Student: How does a nanobody cover a site where oily side chains lie among arginines and an aspartate? The target is a carboxymuconolactone decarboxylase family protein.

Target: MSQVELLTAEQAPLLAQPFYARGDPGPIVRALAHVPELMEPALSFIAAAFGPSQLDSRLKEIVVLRVSAANRCHYCIETHTGVAQRMCFSAEEIAALRREAPPPSAWGDVEHALLAFSDALSDHPDKATASLRPLFGEAEIVELVTVGSATIMLNRFATSLGLPA

Starting nanobody: QVQLVQSGGGLVQAGGSLRLSCAASVRLRRILIAGWYRQAPGKQRELVADINDGGRKIYADSGKGRFTISRDNAKNTVYLQMNRLKPEDTAVYYCHALFYYYYLDEAWGQGTQVTVSS

Predicted structure:
Amino acid sequence: MSQVELLTAEQAPLLAQPFYARGDPGPIVRALAHVPELMEPALSFIAAAFGPSQLDSRLKEIVVLRVSAANRCHYCIETHTGVAQRMCFSAEEIAALRREAPPPSAWGDVEHALLAFSDALSDHPDKATASLRPLFGEAEIVELVTVGSATIMLNRFATSLGLPA
Amino acid sequence: QVQLVQSGGGLVQAGGSLRLSCAASVRLRRILIAGWYRQAPGKQRELVADINDGGRKIYADSGKGRFTISRDNAKNTVYLQMNRLKPEDTAVYYCHALFYYYYLDEAWGQGTQVTVSS
Repeated sequence: MSQVELLTAEQAPLLAQPFYARGDPGPIVRALAHVPELMEPALSFIAAAFGPSQLDSRLKEIVVLRVSAANRCHYCIETHTGVAQRMCFSAEEIAALRREAPPPSAWGDVEHALLAFSDALSDHPDKATASLRPLFGEAEIVELVTVGSATIMLNRFATSLGLPA
Repeated sequence: QVQLVQSGGGLVQAGGSLRLSCAASVRLRRILIAGWYRQAPGKQRELVADINDGGRKIYADSGKGRFTISRDNAKNTVYLQMNRLKPEDTAVYYCHALFYYYYLDEAWGQGTQVTVSS
């Protein structure tokens, strides 16, 4: 059960209303509606981090789902399993990202580096980028760290508020 | 609001070709994945092909080797070239896009009938 009321469109303040325009915007938006001045900055940052960029969106999704699994964020795991399915990750790949199965044999150095990075980021951030340096440029490393850190922020937000999947 | 407008399709004999088009109301590089699904009567909607923001392409086994997905950023359009069509390719074809505005969202085209006669 969520720790705060997840505001419906009828309950949400006027400043929150654009975020409800397409129907139910989901638990994160409905929780943020309690503090409408945070909505635009937070949701804009999330969209920039997870949206189209110089990094391939599949690589970013590997990090998002794997970090979420490492932190045991049920909401984030279920949400990003759906995203990964729509990005056409196979069931085998998704099971690996969820930490439920070993990595597929078809994965190479890039995927393994992202798994190592994702597994290390929460508890050993000072060592997490070691696996990335041979394979990625500095801008890509900064972006991967940003994506992973945004994921951790959302894992903690969703878990601490008990957001339903 | 992202809108996807489809064109192309129609009736073709087995062995023939068709090209489906999907014009987006936003620039394609703002969309994470665009692609094509199809639905035959009484069946579930299934993936045909996707192309991501970096140009990586994925094809379902049913069309692999016969279908080619592409994008033209100048025209904000995604294409599906379908060659060597078979009667089992008969379905309504839907353009699909996955994108972020405030959160992850999706849009679907209106559907285009493809009919392949023997």

Tutor: It has to bury nonpolar surface while accommodating those charges. Every structure and outcome here is a computational prediction, not an assay result. Numbering runs sequentially along each chain, without an antibody scheme.

Student: The first step is R56S in CDR2. The binder's arginine rests against target R58.

Tutor: It scores above the start and becomes the current lead. Serine only grazes target R58 and C88, so the likely benefit is relief from repulsion between positive charges.

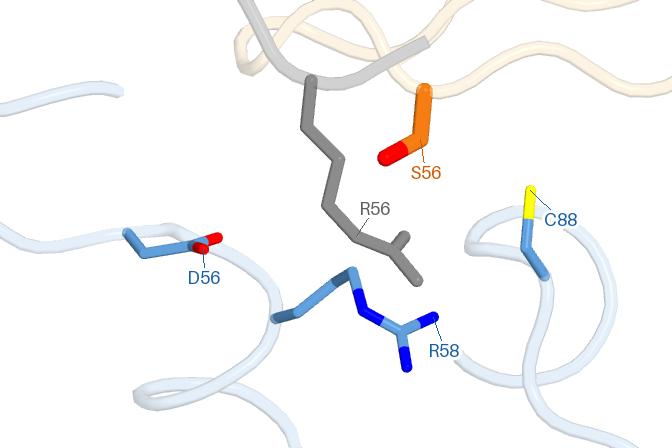
R56S near target D56, R58 and C88, with the old side chain gray, the new orange and target residues blue. Throughout, dashed lines are the polar contacts of just the one model drawn; only those that persist from model to model count as bonds in the text.

Student: What about D50T+Y102F? Binder D50 forms a salt bridge with target R86, and Y102, in CDR3, touches target F19.

Tutor: The pair scores about level with the current lead, which stays. Threonine brushes target C88, phenylalanine keeps the F19 contact, and the pose shifts. Their separate effects are unresolved.

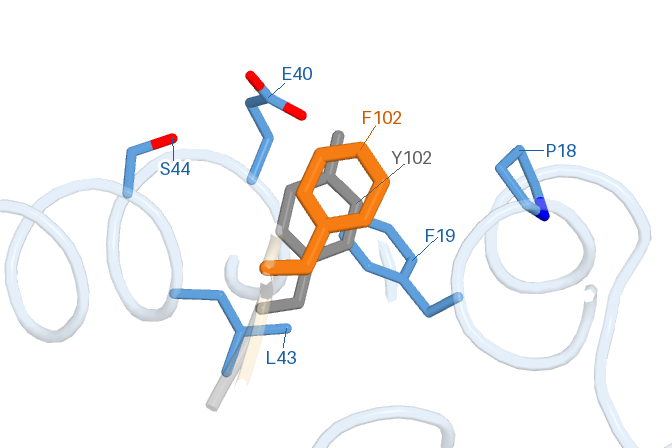
Y102F with target P18, F19 and L43.

Student: And L32I+D50I? CDR1's L32 lies against target M87, while D50 still pairs with target R86.

Tutor: This scores above the current lead, and both are kept. I32 meets target P52, and I50 covers target M87 and C88. Nonpolar packing may outweigh the lost salt bridge, though this step cannot divide the credit.

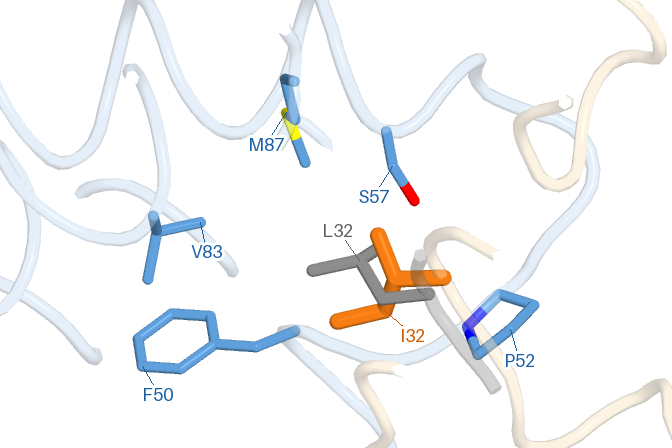
L32I with target F50, P52 and M87.

Student: Next is Y100F+Y103N in CDR3. Y100 touches target A47, F50 and G51; Y103 touches target P25 and V29.

Tutor: That scores far below the current lead. F100 retains target A47 and F50, while N103 hydrogen-bonds to the backbone of target P25. Losing the ring at 103 may cost packing, but the missing hydroxyl at 100 could also matter.

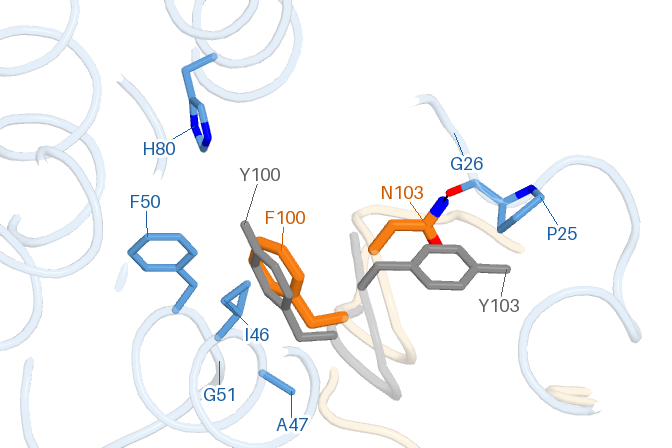
Y100F+Y103N with target P25, A47, F50 and G51.

Student: What does Y101E do? This CDR3 tyrosine hardly reaches target A47.

Tutor: It scores above the current lead and takes its place. Glutamate lies against target R22 and forms a salt bridge, plausibly giving an underused position a complementary charge.

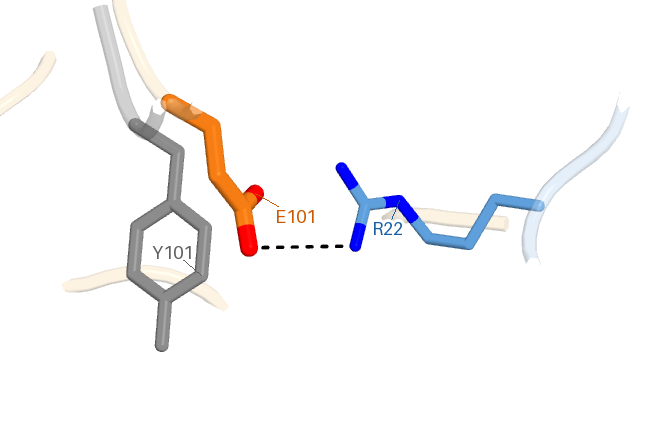
Y101E with target R22.

Student: And Y102L, where the binder's ring rests on target F19?

Tutor: It scores about even, so tyrosine stays. Leucine also contacts F19, suggesting that nonpolar bulk serves here without a ring.

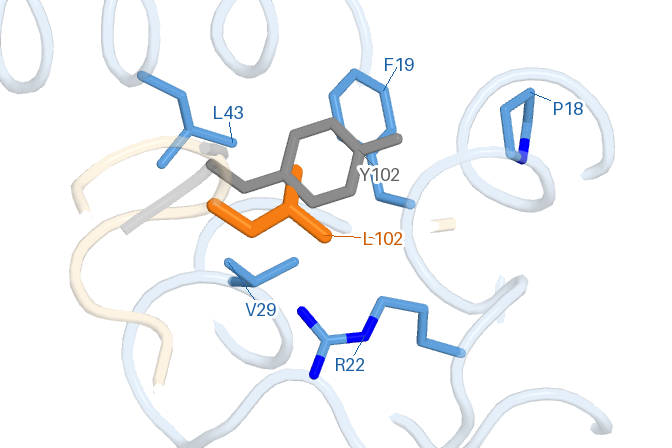
Y102L with target P18, F19 and R22.

Student: Then I50D+N52S in CDR2. I50 covers target M87 and C88, and N52 hydrogen-bonds to target D56.

Tutor: Together they roughly tie with the current lead, and neither is kept. Aspartate pairs with target R58, while serine preserves the bond to D56. Both replacements could be neutral, or they could cancel.

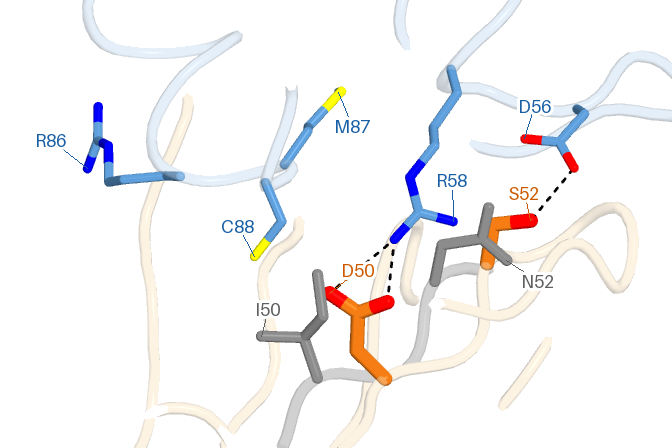
I50D+N52S with target D56, R58, M87 and C88.

Student: How about I31F+Y103E? CDR1's I31 skims target P52, and Y103 now sits against target I28 and I46.

Tutor: The result scores far below the current lead. F31 still only skims P52, and E103 makes glancing contacts around target P25 to V29 and Y75. A charge probably suits that oily patch poorly, although neither replacement is isolated.

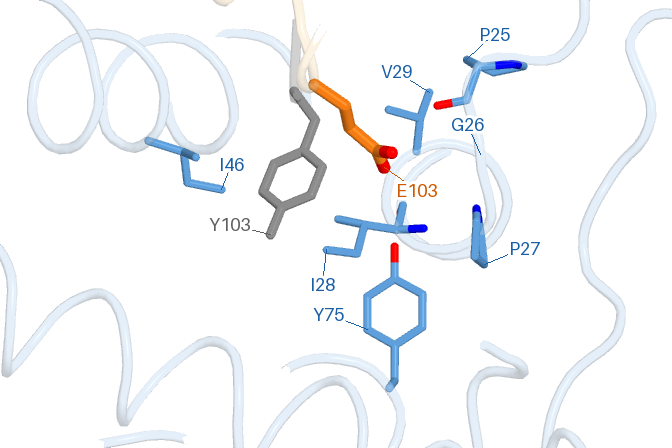
Y103E with target P25, I28, V29, I46 and Y75.

Student: And I50D alone, replacing the isoleucine on target M87 and C88?

Tutor: It scores below the current lead, despite a salt bridge to target R86. This isolates a preference for isoleucine over aspartate, perhaps because the ion pair cannot repay lost packing and the cost of stripping water from a carboxylate.

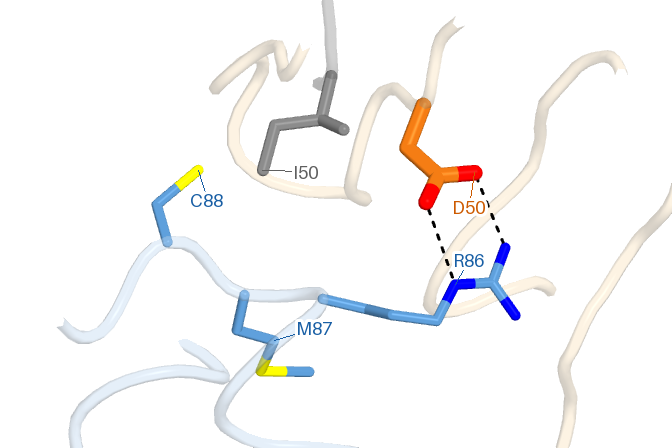
I50D with target R86, M87 and C88.

Student: What of R30S in CDR1? The arginine scarcely touches target P52.

Tutor: The two designs score about the same, and arginine remains. Serine is equally marginal against P52, so this position seems peripheral.

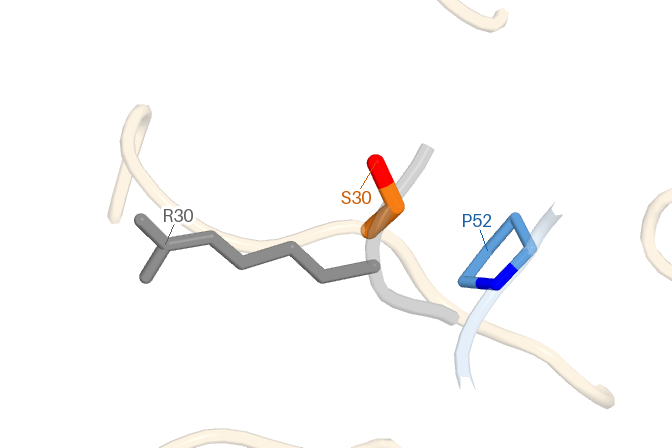
R30S with target P52.

Student: Next, Y100M replaces the ring lying on target A47 and F50.

Tutor: Methionine scores below the current lead. It reaches target I46 and G51 as well as A47 and F50, so touching more residues is no guarantee. A flexible chain may fill this space less well than a rigid ring.

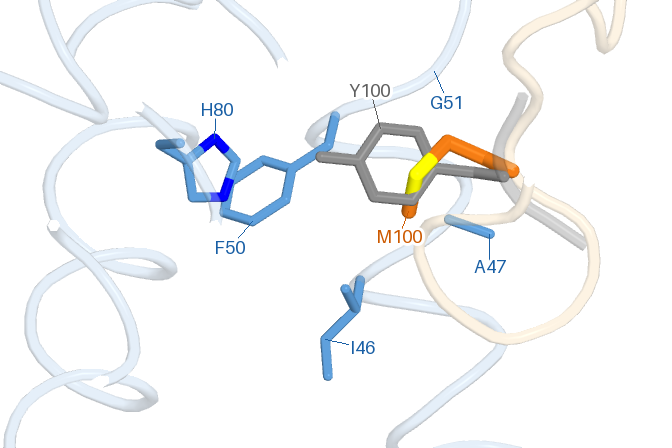
Y100M with target I46, A47, F50 and G51.

Student: And D53N in CDR2? The aspartate touches target P52, hydrogen-bonds to target S57 and sits near the like charge of target D56.

Tutor: This one scores far below the current lead. Asparagine keeps the P52 contact but bonds to the backbone of target S53 instead. The S57 bond apparently matters more than relieving the repulsion.

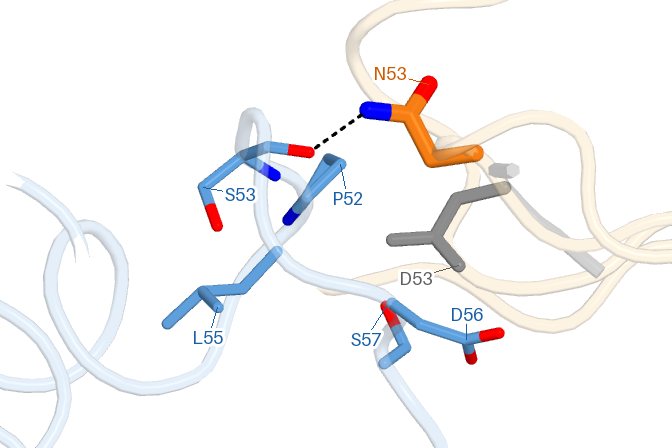
D53N with target P52, S53, D56 and S57.

Student: What happens with Y100N, again changing the tyrosine on target A47 and F50?

Tutor: It scores far below the current lead. No reliable pose emerges, so there are no new contacts to interpret. A small polar amide is presumably a poor cover for that nonpolar surface.

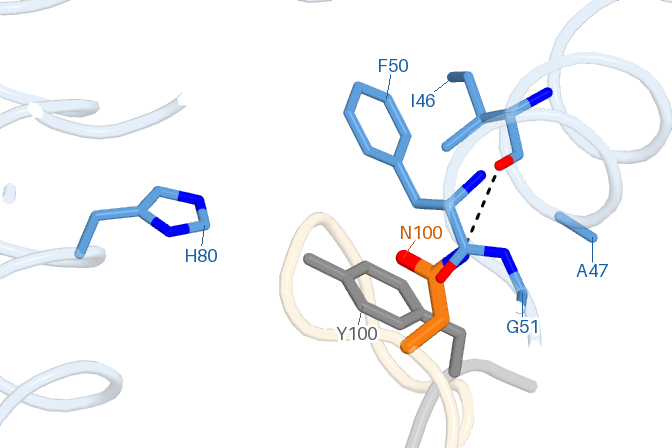
Y100N with target I46, A47 and F50.

Student: And N52S alone, at the asparagine that hydrogen-bonds to target D56?

Tutor: Scoring above the current lead, it is carried forward. Serine keeps the bond, binder S56 gains one to the same aspartate, and binder I58 meets target R58. The smaller residue may let CDR2 settle better, although E101 loses its salt bridge to target R22. This suggests that the earlier I50D+N52S tie hides a gain offsetting a loss.

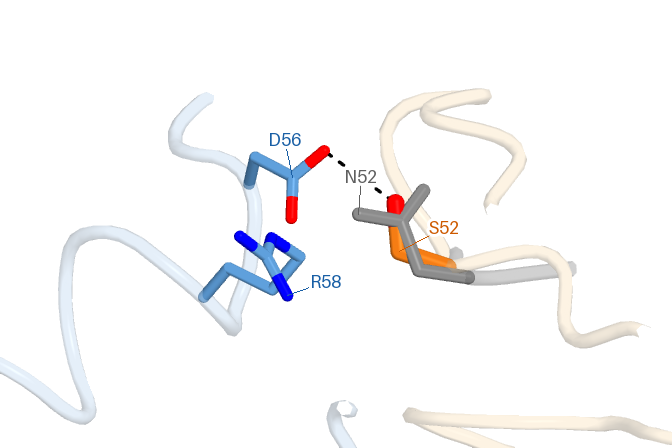
N52S with target D56 and R58.

Student: Then I58V in CDR2, where isoleucine contacts target R58 and C88.

Tutor: Valine scores below the current lead. It holds C88 but loses R58, probably because it is a carbon shorter.

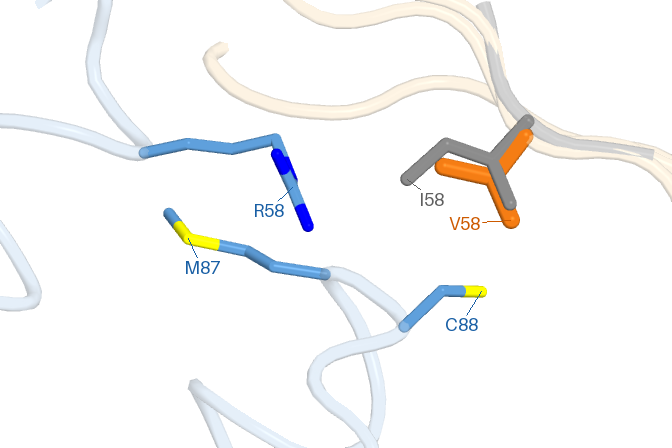
I58V with target R58, M87 and C88.

Student: What about D53E? The binder's aspartate now touches target P52 and S57, bonding to both the backbone and side chain of S57.

Tutor: It scores far below the current lead. Glutamate retains only the P52 contact. Since both a neutral amide and a longer acid lose the S57 bonding, the site seems to need a carboxylate at aspartate's reach.

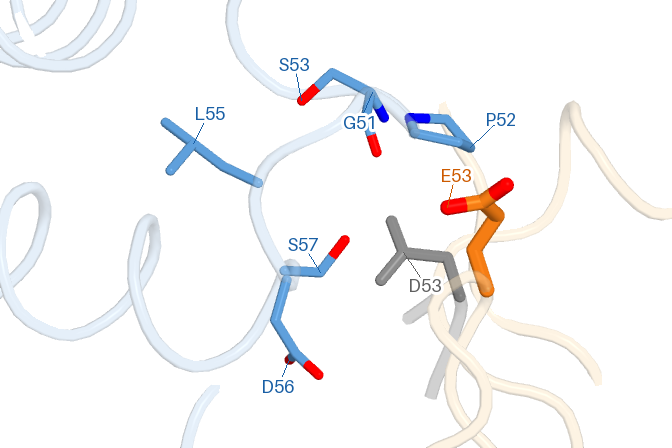
D53E with target P52, D56 and S57.

Student: Which design comes out best overall?

Tutor: The one carrying L32I+D50I+N52S+R56S+Y101E, which scores far above the start and has a confidently predicted interface.

Final nanobody: QVQLVQSGGGLVQAGGSLRLSCAASVRLRRIIIAGWYRQAPGKQRELVAIISDGGSKIYADSGKGRFTISRDNAKNTVYLQMNRLKPEDTAVYYCHALFYEYYLDEAWGQGTQVTVSS

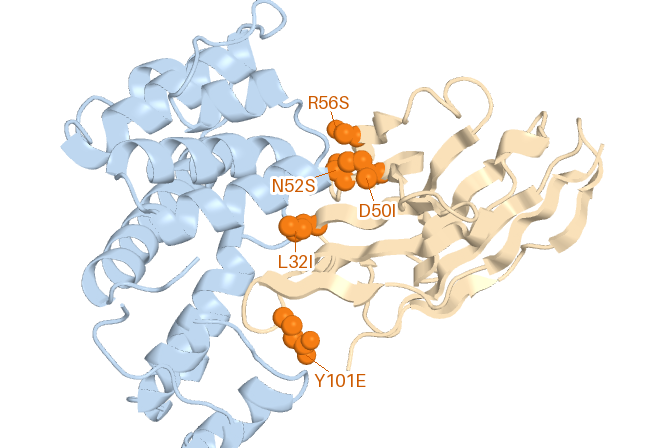
The final complex, with the target pale blue, the binder pale orange and side chains differing from the start as orange spheres.

Student: So what does this target want from a binder?

Tutor: The predictions favor nonpolar packing around precisely placed polar groups. In CDR2, that means isoleucines at 50 and 58 over target M87, C88 and R58, small serines at 52 and 56 bonding to target D56, and aspartate at 53 for target S57. CDR1's I32 adds packing around target P52, though its own contribution is untested.

In CDR3, they favor tyrosine at 100 on target A47 and F50, and probably at 103 on target I28 and I46, where the evidence comes only from paired replacements. Position 102 tolerates leucine against target F19. Binder D105 and E106 pair with target R22 and R86, respectively. Glutamate is favored at 101 too, although its salt bridge is absent from the final model.

For predicted binding, avoid arginine at binder position 56, aspartate at 50, a shorter chain at 58, methionine or asparagine at 100, and changes to the charge or length of D53.